Nanobody variants against an Actinomycetes carrier domain-containing protein

The target is a carrier domain-containing protein from Actinomycetes.

Target sequence: MSPAELEEILTRVVHPDDPHRRVLLPDEQLDTPLDDLDVDSLSRAEMVAVLGDTYRIDISDEQAAALDTPRAVLEFVSAHATPGGPWA

Starting nanobody, numbered sequentially along the chain: QVQLVESGGGLVQAGGSLRLSCAASGRTSDIFYMAWFRRAPGKEREFVAAIFWSDGSTYYTDSVKGRFTISRDHAKNTVSLQMNSLRPEDTAVYYCAAYYLGGRPPSLMESWGQGTRVTVSA

Modelled complex:
């Protein structure tokens, strides 16, 4: 998973009704808590659902609670997604 | 909302190459990624390759890595699968899928093509 892919997901869950606003994840933002990036609890739940569907990961509530920064999300997806496997 | 048409299938000898193409039409602005799946006779449909629309990141099943290349033409909303060094076990119907984020709340939606047949003879 790339930061650009995560930006697209977050943009759509945070700004679903505003096509001109974007969530941006430059390197200095990767350790910023999602709460500080305007990702509220509803947007976070929507992000988790999209991540599970996109990368075919069964994300437990415990795992979802640990996804508190963009870096945590990128590392989690990298560790759990099998590009050839979960789509099958 | 999104219609998908595959093309490029056919009969080829082992070691040969084919290029599949998938054209998307309709409401294509929301495409998040596109993928190829295949279904061999008597088997379940399996993932082959995917490409994300924003940055072109690609993913492949292990059995096709190094032989197949997925690519996109962002302007034409077309995804292609270049299949090299084909083997008889690659024989299948190949399906194009488009995944897009839409609705409220946003969710991952999907559309499928009807498939194109690839036969690789020994």

All structures and binding outcomes here are predictions from a computer model of the interface, and none is measured.

Mutant 1. P106G, in CDR3, is predicted to be strongly deleterious. The proline rests against target R12 and V13, and with glycine in its place the model cannot settle on a bound arrangement. In this sequence the ring may supply needed contact or hold the loop in shape. The starting design remains the parent sequence.

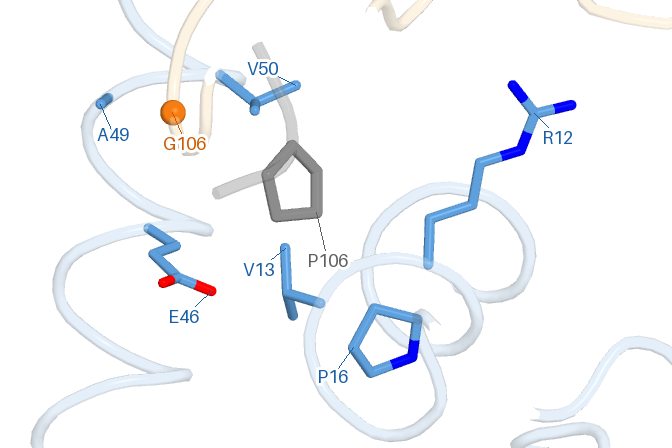
P106G laid onto the parent's pose near target R12 and V13, with the old side chain gray, the new residue orange and target residues blue. Dashes in these pictures mark polar contacts in a single prediction; a bond that most other predictions lack is treated as absent in the text.

Mutant 2. S57T+L101W is predicted to be beneficial. CDR2 position 57 only grazes target S2 and E5 with either residue. In CDR3, L101 lies against target R12 and V50 and hydrogen-bonds to R12 through the backbone. Tryptophan loses that bond but keeps the packing, extends it to target E8 and I9, and hydrogen-bonds to E8. The broad indole is a plausible source of the gain, although the pair does not separate the edits. Both carry forward.

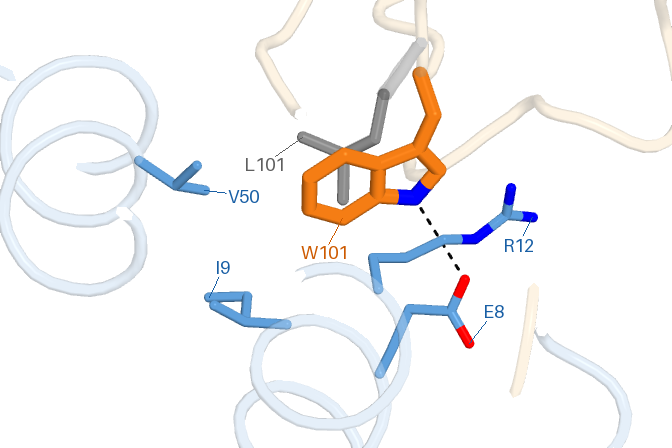
L101W with target E8, I9, R12 and V50.

Mutant 3. P106G, now on the S57T+L101W background, has a positive predicted effect. Packing against target R12 and V13 gives way to faint contact with E46, A49 and V50. Binder P105 gains contact with target P16, while binder R104 loses its salt bridge to target D17. The outcome is the opposite of mutant 1, perhaps because a loop anchored by W101 can use the freedom of glycine to resettle. The parent sequence becomes S57T+L101W+P106G.

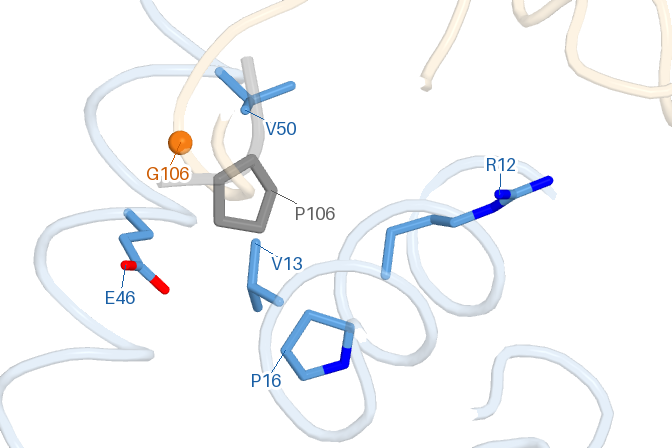
P106G with target R12, V13, P16, E46 and V50.

Mutant 4. F52H, in CDR2, is predicted to be deleterious. Phenylalanine sits against target E5, T54 and Y55, whereas histidine contacts A4 and E5 and hydrogen-bonds to E8. Binder Y33 gains hydrogen bonds to target E5 and Y55, but those from binder T57 to target E5 and from binder Y59 to the target M1 backbone disappear. The new polar contacts apparently do not make up for the phenyl ring's packing.

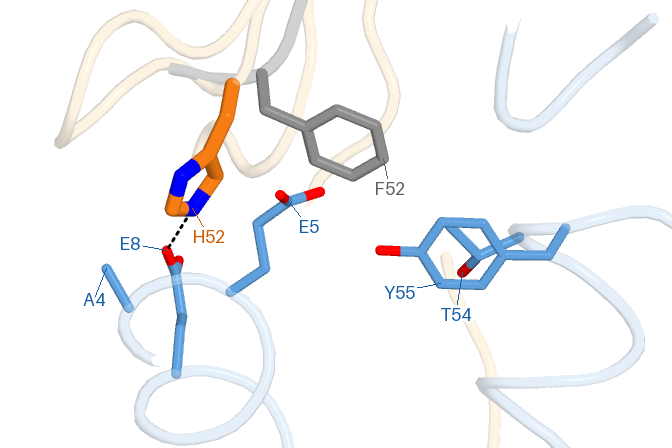
F52H among target A4, E5, E8, T54 and Y55.

Mutant 5. For Y33N+Y59Q, the predicted effect is strongly negative. In the parent sequence, Y33 of CDR1 leans on target T54 and W87, and Y59 of CDR2 hydrogen-bonds to the target M1 backbone. The mutant cannot be placed reliably on the target. Exchanging both rings for smaller amides probably removes too much contact surface, but the share of each edit is unknown.

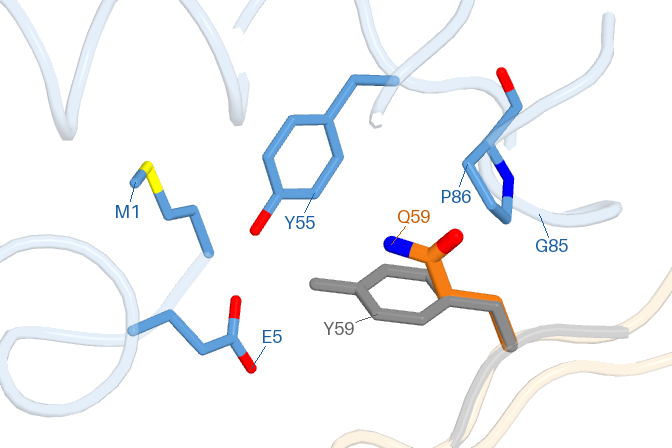
Y59Q laid onto the parent's pose, near target M1, E5, Y55, G85 and P86.

Mutant 6. F52N is predicted to be strongly deleterious. Asparagine leaves target T54 and Y55 and only brushes E5 and E8. Binder Y33 and S54 gain hydrogen bonds to these glutamates, while binder T57, Y59 and W101 lose theirs to the target. Together with F52H, this suggests that the site prefers a large nonpolar ring, with a small amide the poorer substitute.

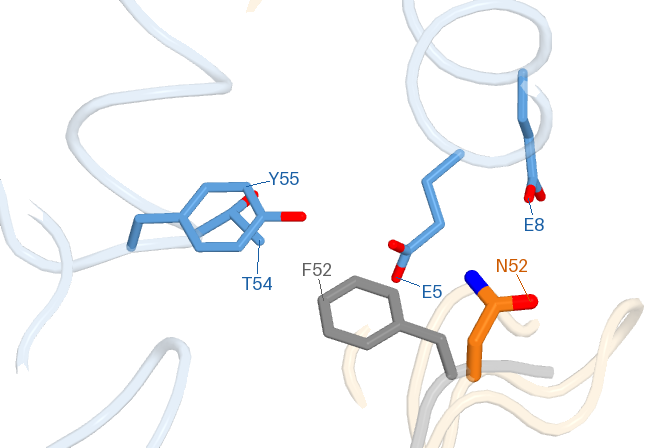
F52N with target E5, E8, T54 and Y55.

Mutant 7. Y59F has a negative predicted effect. Removing the hydroxyl ends the hydrogen bond to the target M1 backbone, and the remaining ring lies against target W87. Since the residues differ only by that hydroxyl, an aromatic ring alone seems insufficient here.

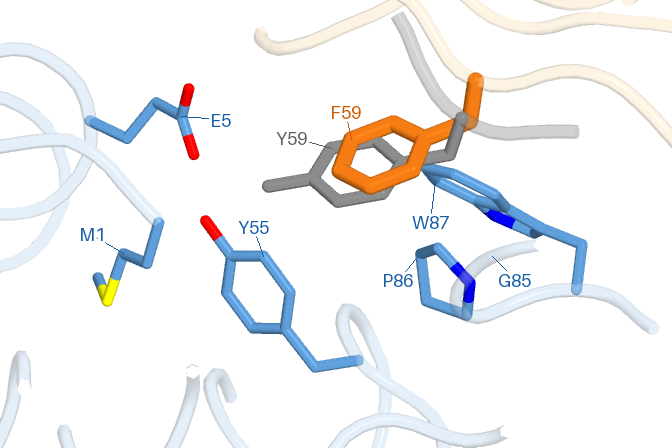
Y59F near target M1, E5, Y55 and W87.

Mutant 8. S54L+P105Y is predicted to be strongly deleterious. CDR2 position 54 stays at the fringe, trading light contact with target A4 and E5 for light contact with E8 and R22. In CDR3, proline fits against target V13, P16 and E46, of which tyrosine keeps only E46. That lost packing may contribute, though the result belongs to the pair.

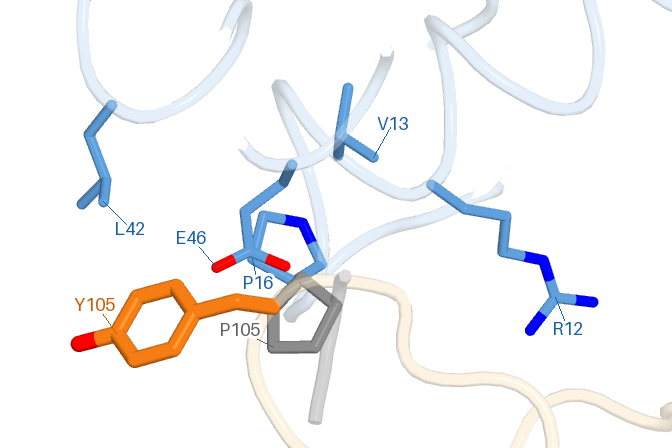
P105Y near target V13, P16, L42 and E46.

Mutant 9. The predicted effect of P105S is negative. Serine loses target V13 and only skims P16 and E46. A small polar side chain probably replaces neither the nonpolar surface of the proline ring nor its restraint on the backbone, which may matter beside the flexible binder G106.

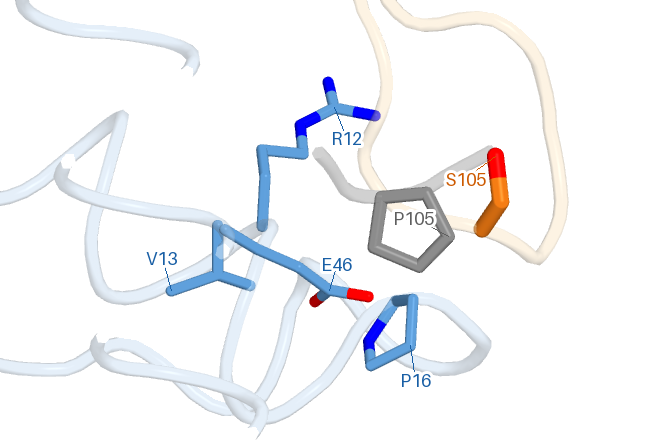
P105S with target R12, V13, P16 and E46.

Mutant 10. P105R is predicted to be deleterious. Arginine lies along target E46 and forms a salt bridge with it, but gives up V13 and P16. The charges are complementary, yet a surface ion pair costs hydration and side-chain freedom, and it appears to be worth less than the fit of proline.

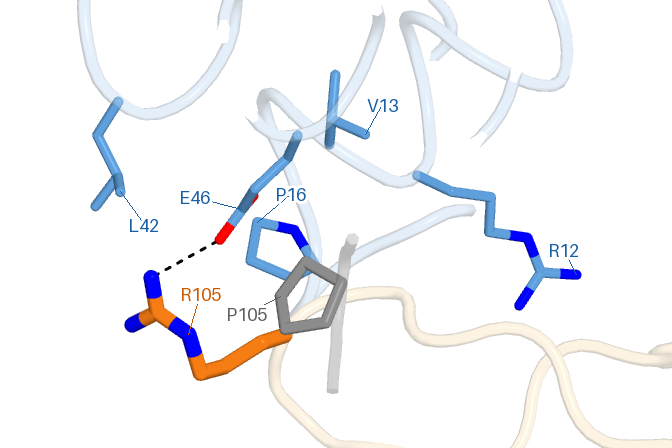
P105R near target V13, P16, L42 and E46.

Mutant 11. S54R+P105L has a negative predicted effect. Binder R54 leaves the serine's loose contact with target A4 and E5 and meets target R22, bringing positive charges together. Binder L105 makes only glancing contact with target P16, L42 and E46, so a hydrophobic side chain does not by itself reproduce the proline's packing. Repulsion, looser packing or both could explain the result.

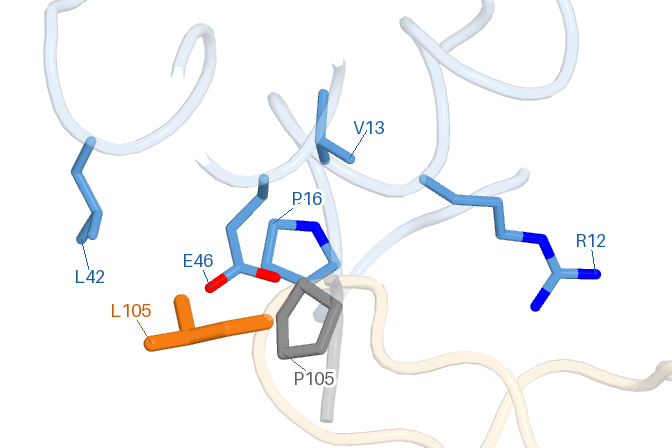
P105L near target V13, P16, L42 and E46.

Mutant 12. G106R is predicted to be strongly deleterious. Where glycine makes little contact, arginine presses against target V13, P16 and E46, hydrogen-bonds to the R12 and P16 backbones, and adds a backbone hydrogen bond to E46. It also places its charge near target R12. Other contacts form elsewhere, but in CDR2, F52 loses target Y55, and T57 and Y59 lose their hydrogen bonds. Repulsion and this disturbance may outweigh the gains.

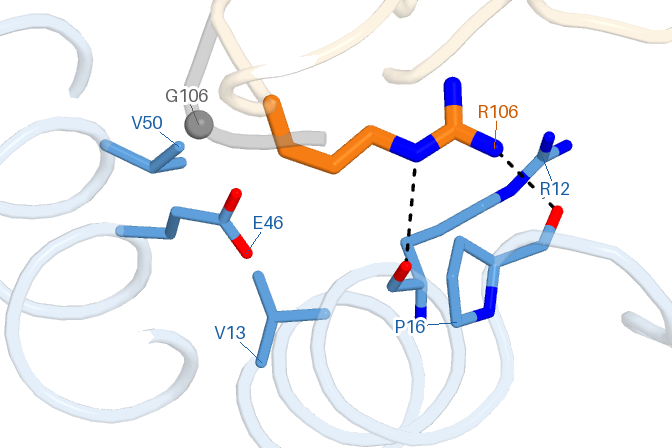
G106R with target R12, V13, P16, E46 and V50.

Mutant 13. For Y59S+L108Y, the predicted effect is strongly negative. In the parent sequence Y59 bonds to the target M1 backbone, while L108 of CDR3 just reaches target T54. The mutant yields no dependable complex, so its contacts cannot be read. Serine is probably too short to stand in for tyrosine, and added bulk at 108 may also interfere.

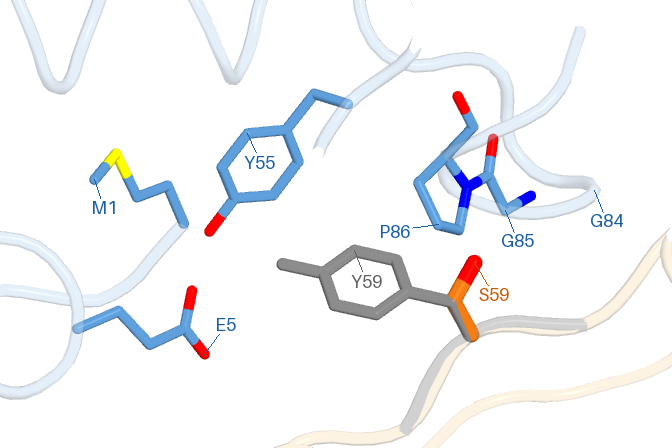
Y59S laid onto the parent's pose, near target M1, E5, Y55 and G84 to P86.

Mutant 14. T57S, which restores the starting residue, is predicted to be beneficial. Threonine in the current parent sequence contacts and hydrogen-bonds to target E5, whereas serine only grazes S2 and E5. In exchange, binder S54 settles against target A4 and binder Y59 against target E5. Dropping the methyl branch may let these neighbors sit closer. The edit is kept, leaving L101W+P106G as the parent sequence.

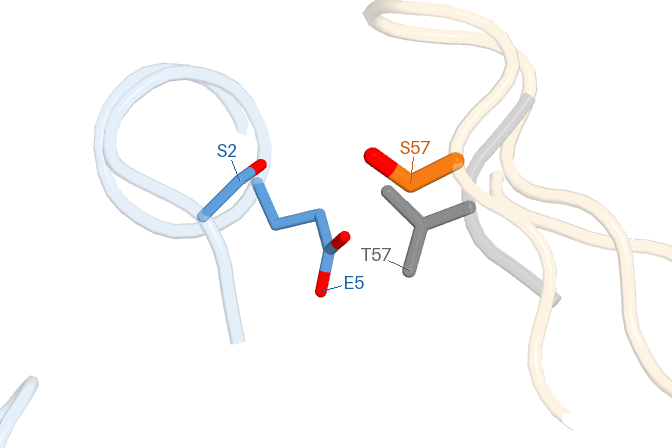
T57S with target S2 and E5.

Mutant 15. P105Y, this time alone, is predicted to be deleterious. The proline's packing against target P16 and E46 fades to marginal contact. Binder Y59 also loses its bond to the target M1 backbone and gains contact with target W87. Tyrosine is thus disfavored even without S54L, perhaps because its bulk shifts how the binder sits.

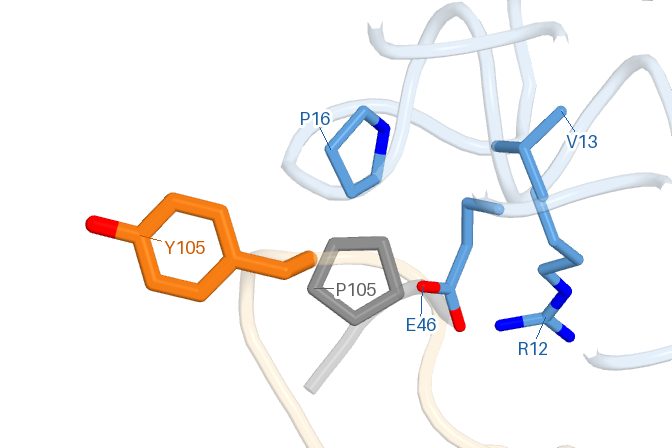
P105Y with target R12, V13, P16 and E46.

Mutant 16. S57Y has a strongly negative predicted effect. Tyrosine makes fuller contact with target E5 than serine does, but the gains of mutant 14 vanish: binder S54 leaves target A4, and binder Y59 exchanges packing at target E5 for W87. As with threonine, a larger residue at 57 seems to engage E5 at its neighbors' expense.

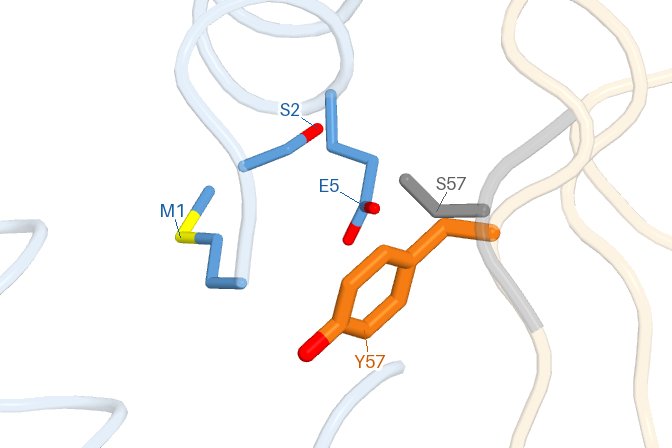
S57Y with target M1, S2 and E5.

Mutant 17. Y59N is predicted to be deleterious. Tyrosine here hydrogen-bonds to target E5 and the M1 backbone and rests against E5 and P83. Asparagine instead bonds to the target P86 backbone and contacts P86 and W87. Among wider shifts, binder Y33, S54 and W101 lose packing with target T54, A4 and E8, respectively. The short amide probably cannot reach the target's N-terminus as tyrosine does.

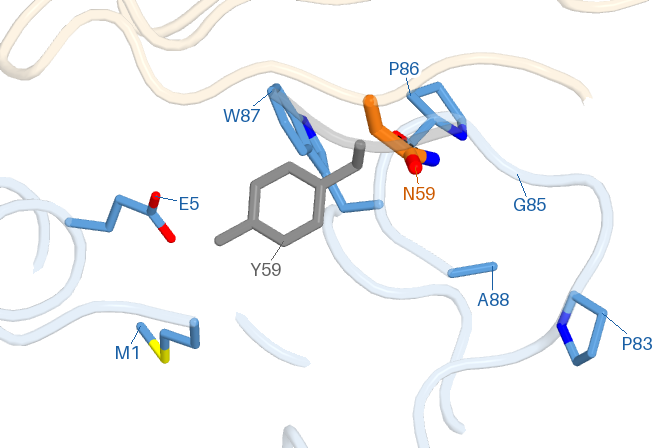
Y59N near target M1, E5, P83, P86 and W87.

Mutant 18. The predicted effect of W101F is negative. Phenylalanine keeps contact with target R12 but loses E8, I9 and V50, and it has no ring NH to donate to E8. Binder S29 gains a backbone hydrogen bond to target R12 and binder L108 picks up target V50, apparently without compensating. This single edit supports a role for the indole's size and its hydrogen bond.

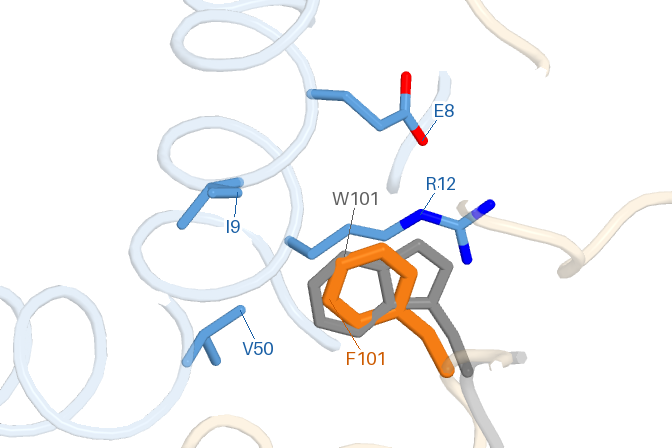
W101F with target E8, I9, R12 and V50.

Mutant 19. P105R, now with serine at 57, is predicted to be deleterious. Arginine forms a salt bridge with target E46 and lies against L42 and E46, but the proline's contact with target P16 is lost. The agreement with mutant 10 suggests that the compact ring is preferred to the ion pair in both backgrounds.

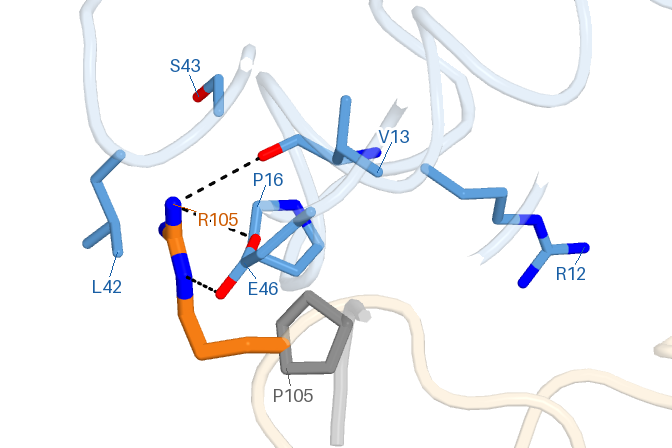
P105R near target P16, L42, S43 and E46.

The best design overall is mutant 14, which differs from the start by L101W+P106G. It is predicted to bind far better than the starting nanobody, and its interface is modelled with confidence.

Final sequence: QVQLVESGGGLVQAGGSLRLSCAASGRTSDIFYMAWFRRAPGKEREFVAAIFWSDGSTYYTDSVKGRFTISRDHAKNTVSLQMNSLRPEDTAVYYCAAYYWGGRPGSLMESWGQGTRVTVSA

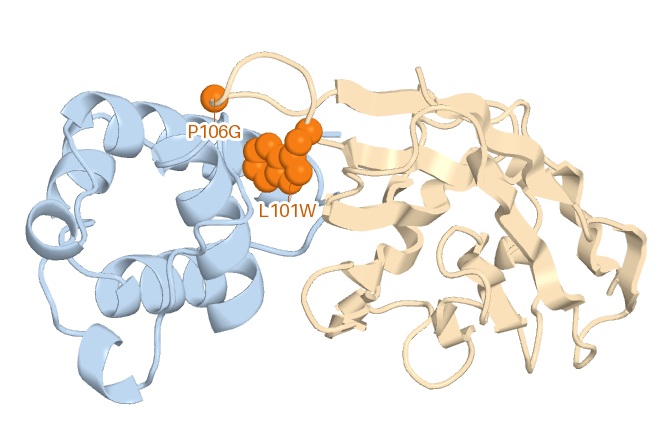
The whole final complex, with the target pale blue, the binder pale orange and the L101W and P106G changes as orange spheres.

The predictions favor a binder that lays aromatic side chains along the target helix running through E5, E8, I9 and R12. Binder position 101 does best with tryptophan, which spans target E8, I9, R12 and V50 and hydrogen-bonds to E8. Position 52 favors phenylalanine against target E5, T54 and Y55, and position 59 favors tyrosine, which hydrogen-bonds to target E5 and the M1 backbone. Around them, binder D30 pairs with target R12, binder F32 covers target E8 and I9, and binder Y33 meets target T54, though none of these is tested alone.

Nearby positions favor compact residues. Serine at 57 appears to leave room for its CDR2 neighbors, and proline at 105 fits against target P16 and E46 better than any replacement tried. Glycine at 106 is favored only in sequences that also carry W101.

The predictions argue against smaller or more polar residues at 52, loss of the tyrosine at 59, bulk at 57 and arginine at 105 or 106. On this target, a new hydrogen bond or salt bridge is not expected to improve binding when it displaces the packing of these aromatic and proline rings.